Mutating a minibinder against a DUF523 domain-containing protein

The target is a DUF523 domain-containing protein from Bacillota, with the sequence: MFLVSSCLCGNKCRYDGSIVDPKSHPTVWDLIQKGQVVPVCPEVLGGLPVPRSPAEISGGTGSSVLEGKARVVNRAGQEVTENYCMGSKRGLVIGLQTGCNAAILKSRSPACGLGLIYDGTFSGNTIEGDGVFAALLKTYGFKVFSEENFGLTNKYGAEGGI

The starting design is a 70-residue minibinder: NEEDEHAIALPILFLLGPYSPKELKKMNLKEAKKKLKEFSKEEKILAKEFRKLPRAKEMGRNFYEEYIKQ

Folding the sequences together gives this model.
Amino acid sequence: MFLVSSCLCGNKCRYDGSIVDPKSHPTVWDLIQKGQVVPVCPEVLGGLPVPRSPAEISGGTGSSVLEGKARVVNRAGQEVTENYCMGSKRGLVIGLQTGCNAAILKSRSPACGLGLIYDGTFSGNTIEGDGVFAALLKTYGFKVFSEENFGLTNKYGAEGGI
Amino acid sequence: NEEDEHAIALPILFLLGPYSPKELKKMNLKEAKKKLKEFSKEEKILAKEFRKLPRAKEMGRNFYEEYIKQ
């Protein structure tokens, strides 16, 4: 069973209300058809609306937010840190209850970003780090992928193959 | 010992309670045990269920070390 960012599953949960065709990610689509996906949206689970103002982590990474050293702020200047933390916790609980040990997360999001996240300036600049949900899942021993790298691991097996 | 008991209690309070890591850092063992006893019937059932997971001790210790103990 895989935890998958809900927007990758074709659900209307992105900040702008757009819907992504899940067939655009063939390896995710295959898992959906096999009934091996548990869709979660940390932002919606945390009480944020669709559509909503886009947000970035300010002052660090998702780990920094979990430590209380950074904030999540939207473009309108509102702090949404509590929404991201609660939604990430709720997503983790769902993953544990459903027996998931792996996740496929939407790239660059302040919750789901893996390896690269926006830097809080709303300028397109990125830093190395994980989103709030991705960081929490890693701490709990989940194997975490993005939509950008999951298909590559299927070609070569586990990440870090030849 | 007291650190080991924290490493068991605080991750469960994080997972099932309304507490942030910052709030849990300030919570002594006596308060943590009190809050666990105040869990609802459903929360107590879930806490037992999560403690039975194959890697529950390791997962809780990782969270404690990374976000609480520092």
């Amino acid at each position: 069973m895989f935890l998958v960012s809900s927007c990758l599953c074709g659900n209307k949960c992105r900040y702008d209300g757009s819907i992504v065709d899940p067939k655009s990610h063939p390896t995710v689509w295959d898992l959906i058809q096999k009934g091996q996906v548990v869709p979660v949206c940390p932002e919606v689970l945390g009480g944020l609306p669709v559509p909503r103002s886009p947000a970035e982590i300010s002052g660090g990474t998702g780990s920094s937010v979990l430590e209380g050293k950074a904030r999540v702020v939207n473009r309108a200047g509102q702090e949404v840190t509590e929404n991201y933390c609660m939604g990430s916790k709720r997503g983790l609980v769902i993953g544990l209850q459903t027996g998931c040990n792996a996740a496929i997360l939407k790239s660059r999001s302040p919750a789901c970003g893996l390896g690269l996240i926006y830097d809080g300036t709303f300028s397109g600049n990125t830093i190395e780090g994980d989103g709030v949900f991705a960081a929490l899942l890693k701490t709990y021993g989940f194997k975490v992928f993005s939509e950008e790298n999951f298909g590559l691991t299927n070609k070569y097996g586990a990440e870090g193959g030849i | 010992n007291e650190e080991d008991e924290h490493a068991i209690a605080l991750p469960i309070l994080f997972l099932l309670g309304p507490y942030s890591p910052k709030e849990l850092k300030k919570m002594n063992l006596k308060e943590a045990k009190k809050k666990l006893k105040e869990f609802s019937k459903e929360e107590k059932i879930l806490a037992k269920e999560f403690r039975k997971l194959p890697r529950a001790k390791e997962m809780g210790r990782n969270f404690y070390e990374e976000y609480i103990k520092q």

All structures and effects on binding described here are a prediction model's estimates, plausible but not measured.

The first design carries F14->Y in the binder's first helix. F14 lies against the target's K89 and L136 and makes a backbone hydrogen bond to K89. The mutant comes out behind the starting design in the prediction, so the start remains the reference, the best design so far and the one on which the next is built. The tyrosine version cannot be placed reliably on the target. Its only addition is a hydroxyl, which is probably costly to bury against a leucine and the hydrocarbon stem of a lysine.

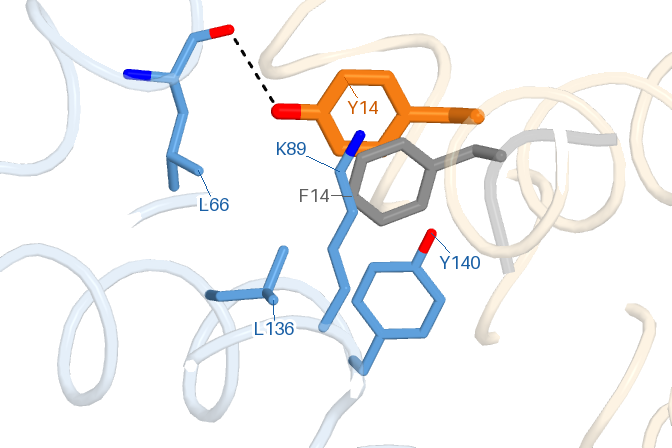
F14->Y beside target residues L66, K89, L136 and Y140, with the old side chain in gray, the new one in orange and the target's residues in blue. Dashes in these pictures mark polar contacts in a single prediction; only those that persist from model to model count as bonds in the text.

Next comes G17->Q/Y67->K. Binder G17, in a loop, makes a backbone hydrogen bond to target K89. Binder Y67, in the fifth helix, rests on the target's S63, L66, E67 and T139 and hydrogen bonds to S63. Predicted affinity decreases sharply, and no dependable binding mode emerges. The loop may need glycine's flexibility, or lysine may be a poor substitute for a broad ring, but the two effects cannot be separated.

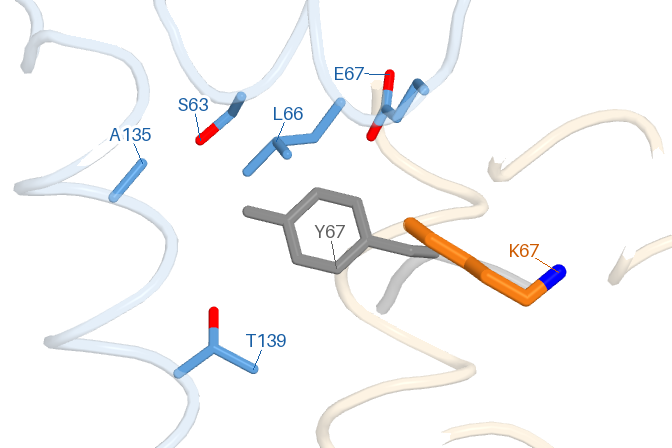
Y67->K, laid onto the earlier design's pose, near target S63, L66, E67 and T139.

L15->Y changes a first-helix leucine that touches the target's L92 and V93. This design is expected to be a weaker binder than the reference, and its position on the target is uncertain. Leucine suits these aliphatic side chains on a target helix, whereas tyrosine is longer, flatter and polar at its tip, and likely fits the space less well.

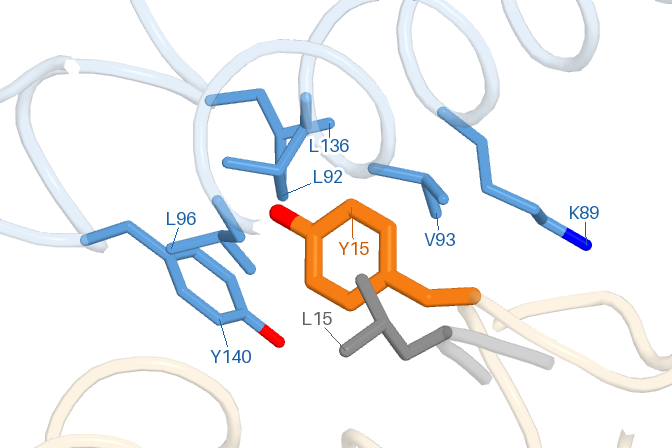
L15->Y, laid onto the earlier design's pose, among target K89, L92, V93 and Y140.

In A7->D/S20->T, the mutations fall in the binder's first helix and the loop after it, and neither original residue has a steady contact with the target. The pair comes out ahead in the prediction and becomes the reference. The new side chains also stay off the target, but contacts shift elsewhere: binder L15 reaches target Y140, binder N62 hydrogen bonds to the backbone of target T139, and binder Y67 no longer rests on target S63. A small change in how the binder sits may be responsible, though neither mutation can be credited alone.

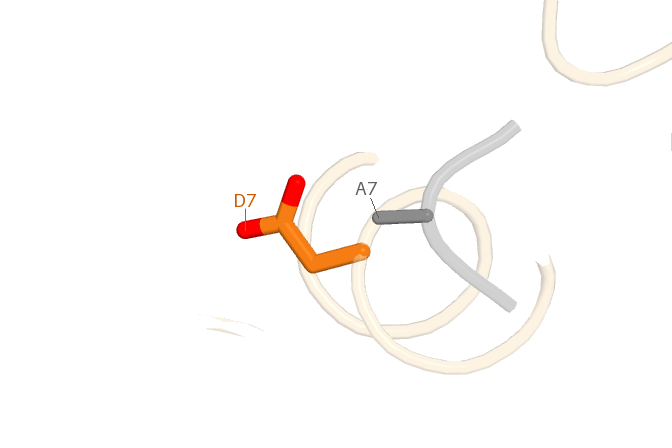
A7->D, with no target residue close enough to be drawn.

The mutation I45->K lies in the binder's fourth helix, where the isoleucine makes no lasting contact with the target. Predicted affinity increases, and K45 is carried forward with D7 and T20. The lysine does not engage the target either, and binder E66 loses its hydrogen bond to target T139, so the contacts do not explain the gain. Perhaps a charged side chain suits this spot better than a hydrophobic one because it faces water.

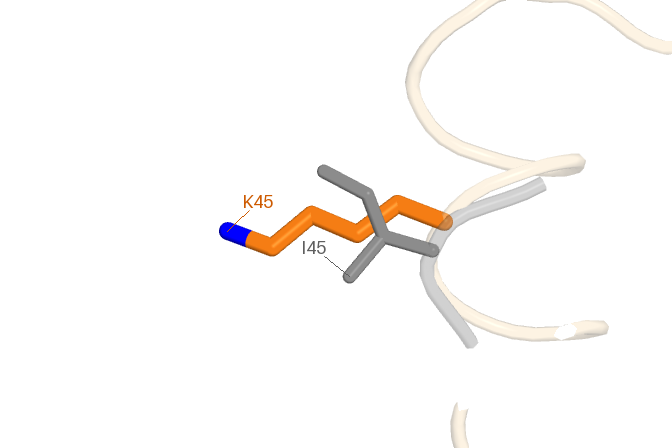
I45->K, with no target residue near enough to show.

At the binder's C-terminus, Q70->R replaces a glutamine that only grazes target E67. The design falls behind the reference in the prediction. Arginine forms a salt bridge with E67, but it also comes close to the target's positively charged K69, and binder F50 loses its contact with target L96. The repulsion and lost packing plausibly outweigh the salt bridge. A new charge has to be judged against all of its neighbors.

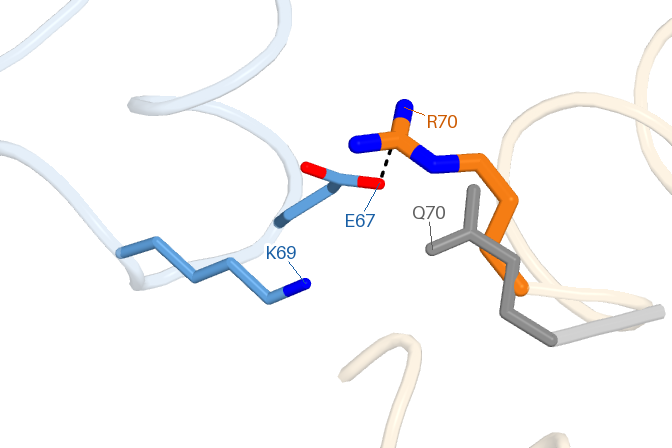
Q70->R with target E67 and K69.

F14->H returns to the binder phenylalanine, which in the current reference sits against target L66 and K89 and keeps its backbone hydrogen bond to K89. A much weaker binder is expected, and the model settles on no clear arrangement of the complex. Histidine is smaller than phenylalanine and tyrosine is larger, but both are more polar, which suggests that this site prefers a nonpolar ring.

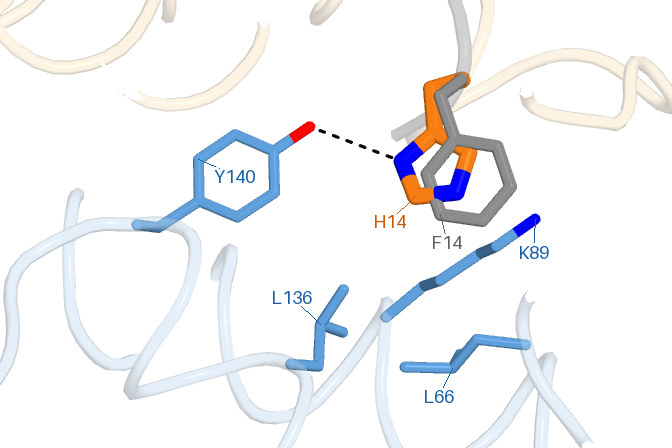
F14->H among target L66, K89, L136 and Y140.

P21->A removes a proline in the binder's second helix that leans on target E67. Predicted affinity drops steeply. The alanine only brushes target L66, binder N62 stops resting on target T139, and a hydrogen bond that the reference makes from binder E66 to target S63 disappears. Proline restricts the backbone as well as offering a contact surface, so it may help hold this part of the binder in position.

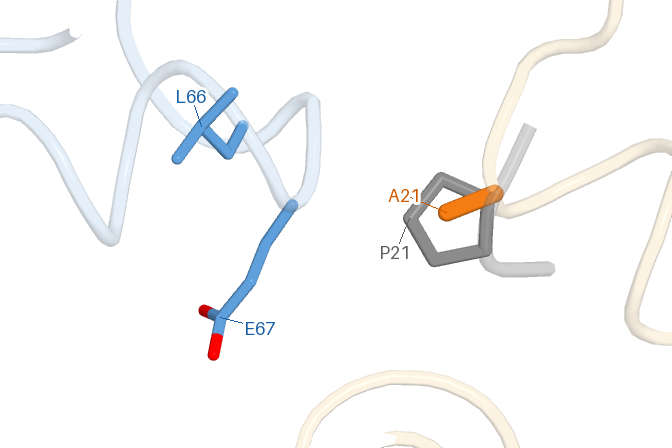
P21->A next to target L66 and E67.

The design L15->Y/Y67->R alters two interface residues. Binder L15 now touches target K89, L92, V93 and Y140, while binder Y67 covers target L66, E67 and T139. It comes out far behind in the prediction, without a trustworthy model of the complex. L15->Y is already unfavorable alone in the starting design. Arginine might add to the cost by removing a ring, despite the target's nearby glutamate, but its share is unknown.

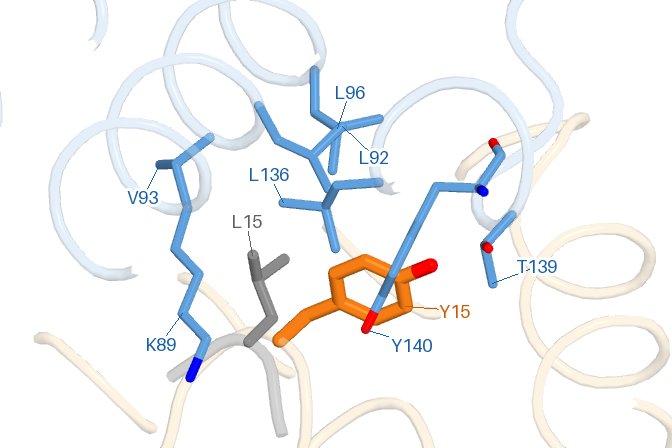
L15->Y, laid onto the earlier design's pose, facing target K89, L92, V93 and Y140.

Y67->F takes only the hydroxyl from the binder ring that lies on target L66, E67 and T139. Predicted affinity is essentially unchanged, and the reference keeps its tyrosine. Phenylalanine touches the same target residues, so the ring appears to do the work here and the hydroxyl seems dispensable. Compare binder position 14, where the same chemical difference matters.

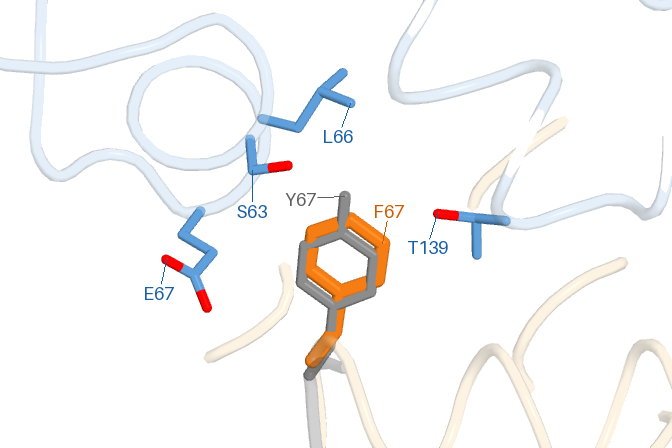
Y67->F against target S63, L66, E67 and T139.

P11->L/Y67->H pairs another replacement of that ring with a mutation in the first helix, where binder P11 rests against target Y140 and makes a backbone hydrogen bond to it. The result is expected to be a far weaker binder, and its contacts cannot be read with any confidence. Leucine may be too bulky beside Y140, histidine may be too polar for the surface around target L66, or both may contribute.

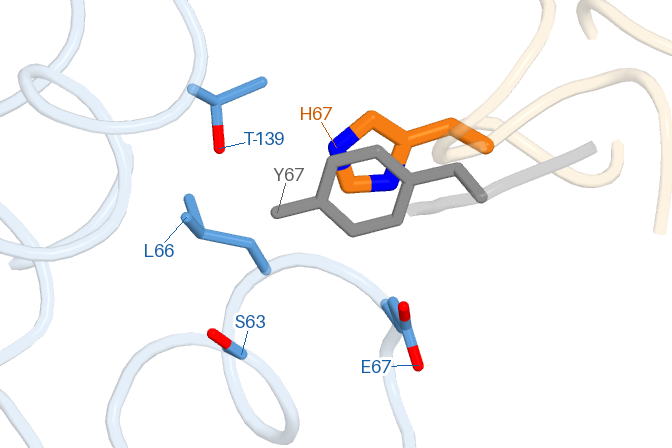
Y67->H near target S63, L66, E67 and T139.

In G17->E/L46->W, the binder's loop glycine has by now only a marginal contact with target K89, and its fourth-helix leucine meets target V93 and Q97. There is a large decrease in predicted affinity. The glutamate hardly reaches K89 and forms no salt bridge with it. The tryptophan keeps V93 but trades Q97 for target L96, and binder E66 loses its hydrogen bond to target S63. Strain in the loop or crowding by the large ring could be responsible, but the contacts do not settle the cause.

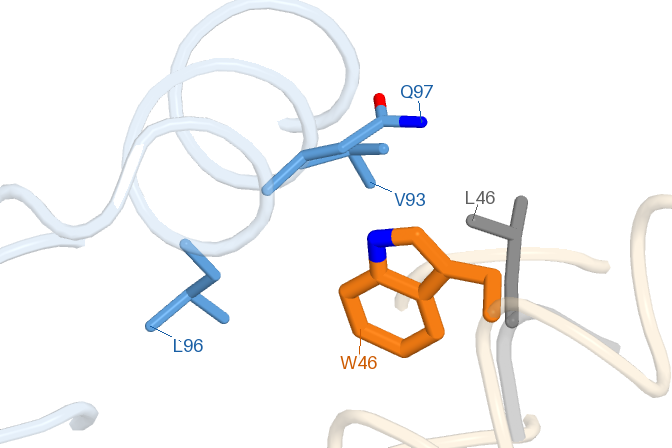
L46->W beside target V93, L96 and Q97.

L15->W/E58->Q changes the binder leucine that lies among target K89, L92, V93 and Y140, along with a fifth-helix glutamate that has no regular partner on the target. The prediction puts this design far behind the reference and gives it no well-defined placement. The mutations are not separated, but tryptophan is the likelier cause, since every design with a large aromatic residue at binder position 15 has lost ground.

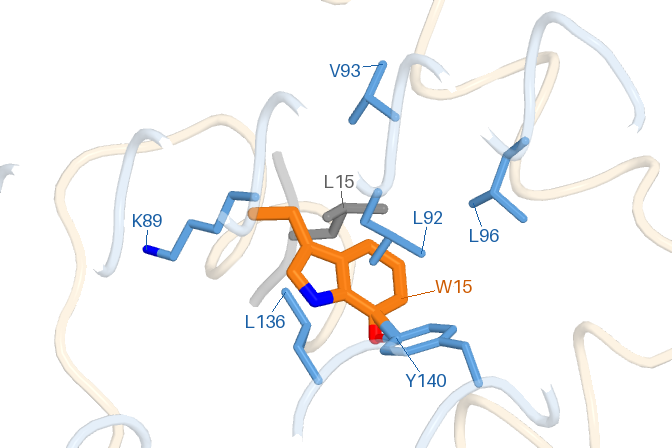
L15->W among target K89, L92, V93, L96, L136 and Y140.

P11->A replaces the first-helix proline that contacts target Y140 through packing and a backbone hydrogen bond. Predicted affinity increases greatly, and this design becomes the reference. Alanine preserves both interactions with Y140. Elsewhere, binder R55 gains a contact with target G141, while binder E66 loses its hydrogen bond to target S63, so that bond seems inessential. Proline lacks the amide hydrogen used in helical hydrogen bonding, and alanine probably allows a more regular helix while staying small enough to fit. The same substitution has the opposite effect at binder position 21, so each proline has to be read in its own setting.

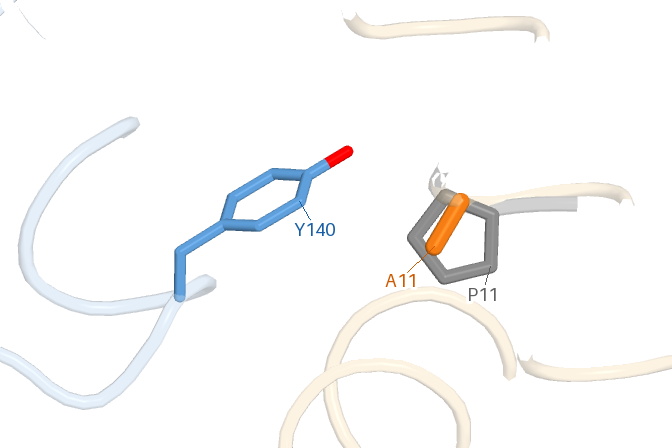
P11->A next to target Y140.

Both mutations in N62->Q/E66->K lie in the binder's fifth helix. N62 and E66 each touch target T139, and N62 also hydrogen bonds to its backbone. This design is expected to bind much more weakly than the reference. The longer glutamine bonds to the backbone of target G141 instead, while the lysine still lies against T139. Losing the asparagine's hold on T139 may be costly, although the charge reversal at binder position 66 could matter as well.

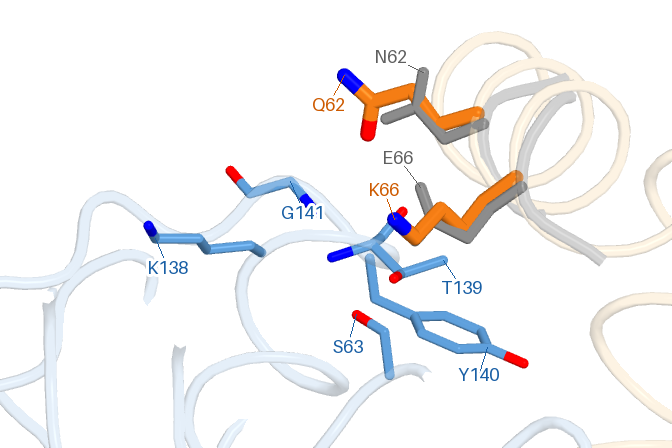
N62->Q/E66->K with target S63, K138, T139, Y140 and G141.

On the same helix, F63->W/E66->S replaces a phenylalanine that sits on target T139 and Y140, and the glutamate that touches T139. Predicted affinity decreases by a wide margin, and the binder finds no convincing position. Tryptophan may overfill the space at Y140, while serine offers less contact surface and favors a helix less than glutamate does. Either could account for the result.

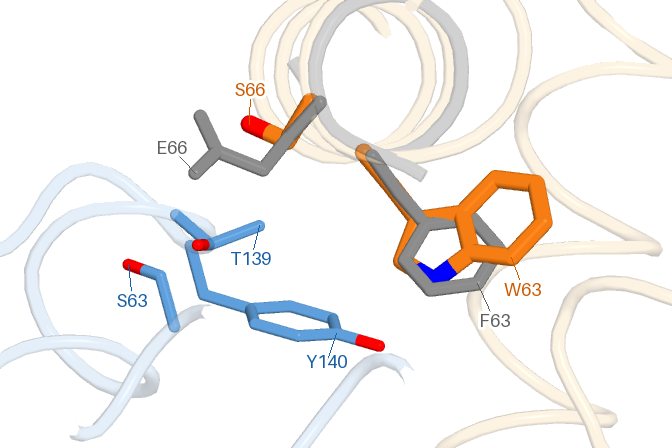
F63->W/E66->S near target S63, T139 and Y140.

F14->G/E66->Y exchanges the binder ring that contacts target L66, K89 and L136 for glycine, and the glutamate beside target T139 for tyrosine. It comes out far behind in the prediction, with a binding geometry too uncertain to interpret. Glycine removes the whole side chain and tends to loosen a helix, which fits the other losses at binder position 14, though a contribution from the tyrosine cannot be excluded.

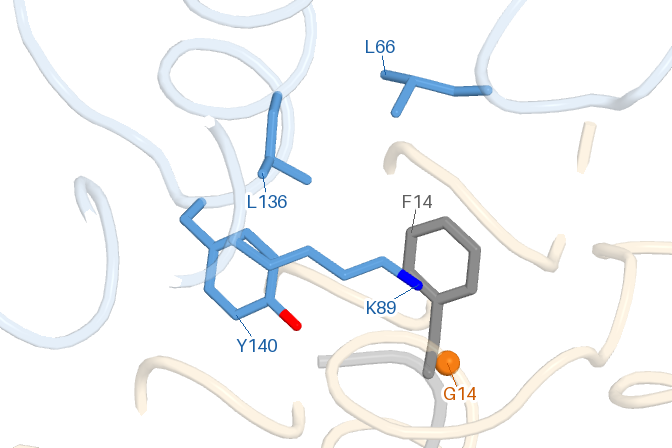
F14->G with target L66, K89, L136 and Y140.

In E49->N/E66->Q, binder E49 in the fourth helix only skims target Q97, and binder E66 rests on target T139. The design comes out about level with the reference in the prediction and is not carried forward. The asparagine has no steady contact with the target, while the glutamine hydrogen bonds to T139. Unless the two effects cancel, neither negative charge seems necessary, and the added hydrogen bond brings no evident benefit.

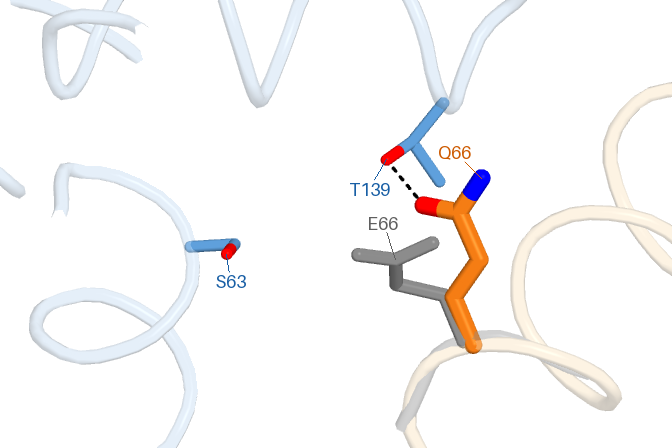
E66->Q beside target S63 and T139.

The best design overall carries A7->D/P11->A/S20->T/I45->K. Its interface is predicted with confidence, and it is expected to be a much stronger binder than the starting design. Its sequence is: NEEDEHDIALAILFLLGPYTPKELKKMNLKEAKKKLKEFSKEEKKLAKEFRKLPRAKEMGRNFYEEYIKQ

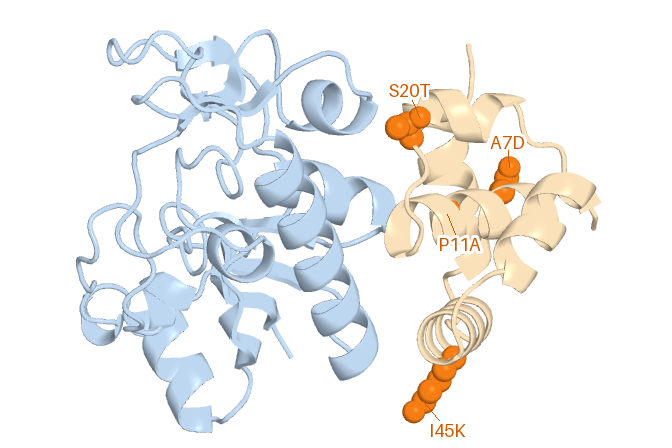
The whole final complex, with the target in pale blue, the binder in pale orange and the side chains that differ from the start as orange spheres.

Against this target, the predictions favor closely fitted, mostly nonpolar side chains laid across its helices. In the binder's first helix, that means a small, helix-forming alanine at position 11 against target Y140, phenylalanine at 14 against target L66, K89 and L136, and leucine at 15 against target K89, L92, V93 and Y140. Proline is preferred to alanine at binder position 21, beside target E67, and either tyrosine or phenylalanine serves at binder position 67, over target L66, E67 and T139.

The favored design also keeps binder L46 on target V93 and Q97, binder N62 bonded to the backbone of target T139, and binder F63 on target T139 and Y140, although the evidence for these comes only from paired mutations. Binder position 66 appears to accept glutamate or glutamine. Binder F50, L53, R55 and M59 complete the interface around target L96, Y140 and G141, with no alternatives tested, and D7, T20 and K45 are retained without touching the target. The predictions argue against polar rings at binder position 14, large aromatics at 15 and an arginine at 70 near the target's K69. With less certainty, they also argue against replacing the binder's G17, putting tryptophan at 46 or 63, or exchanging the ring at 67 for a charged or more polar side chain.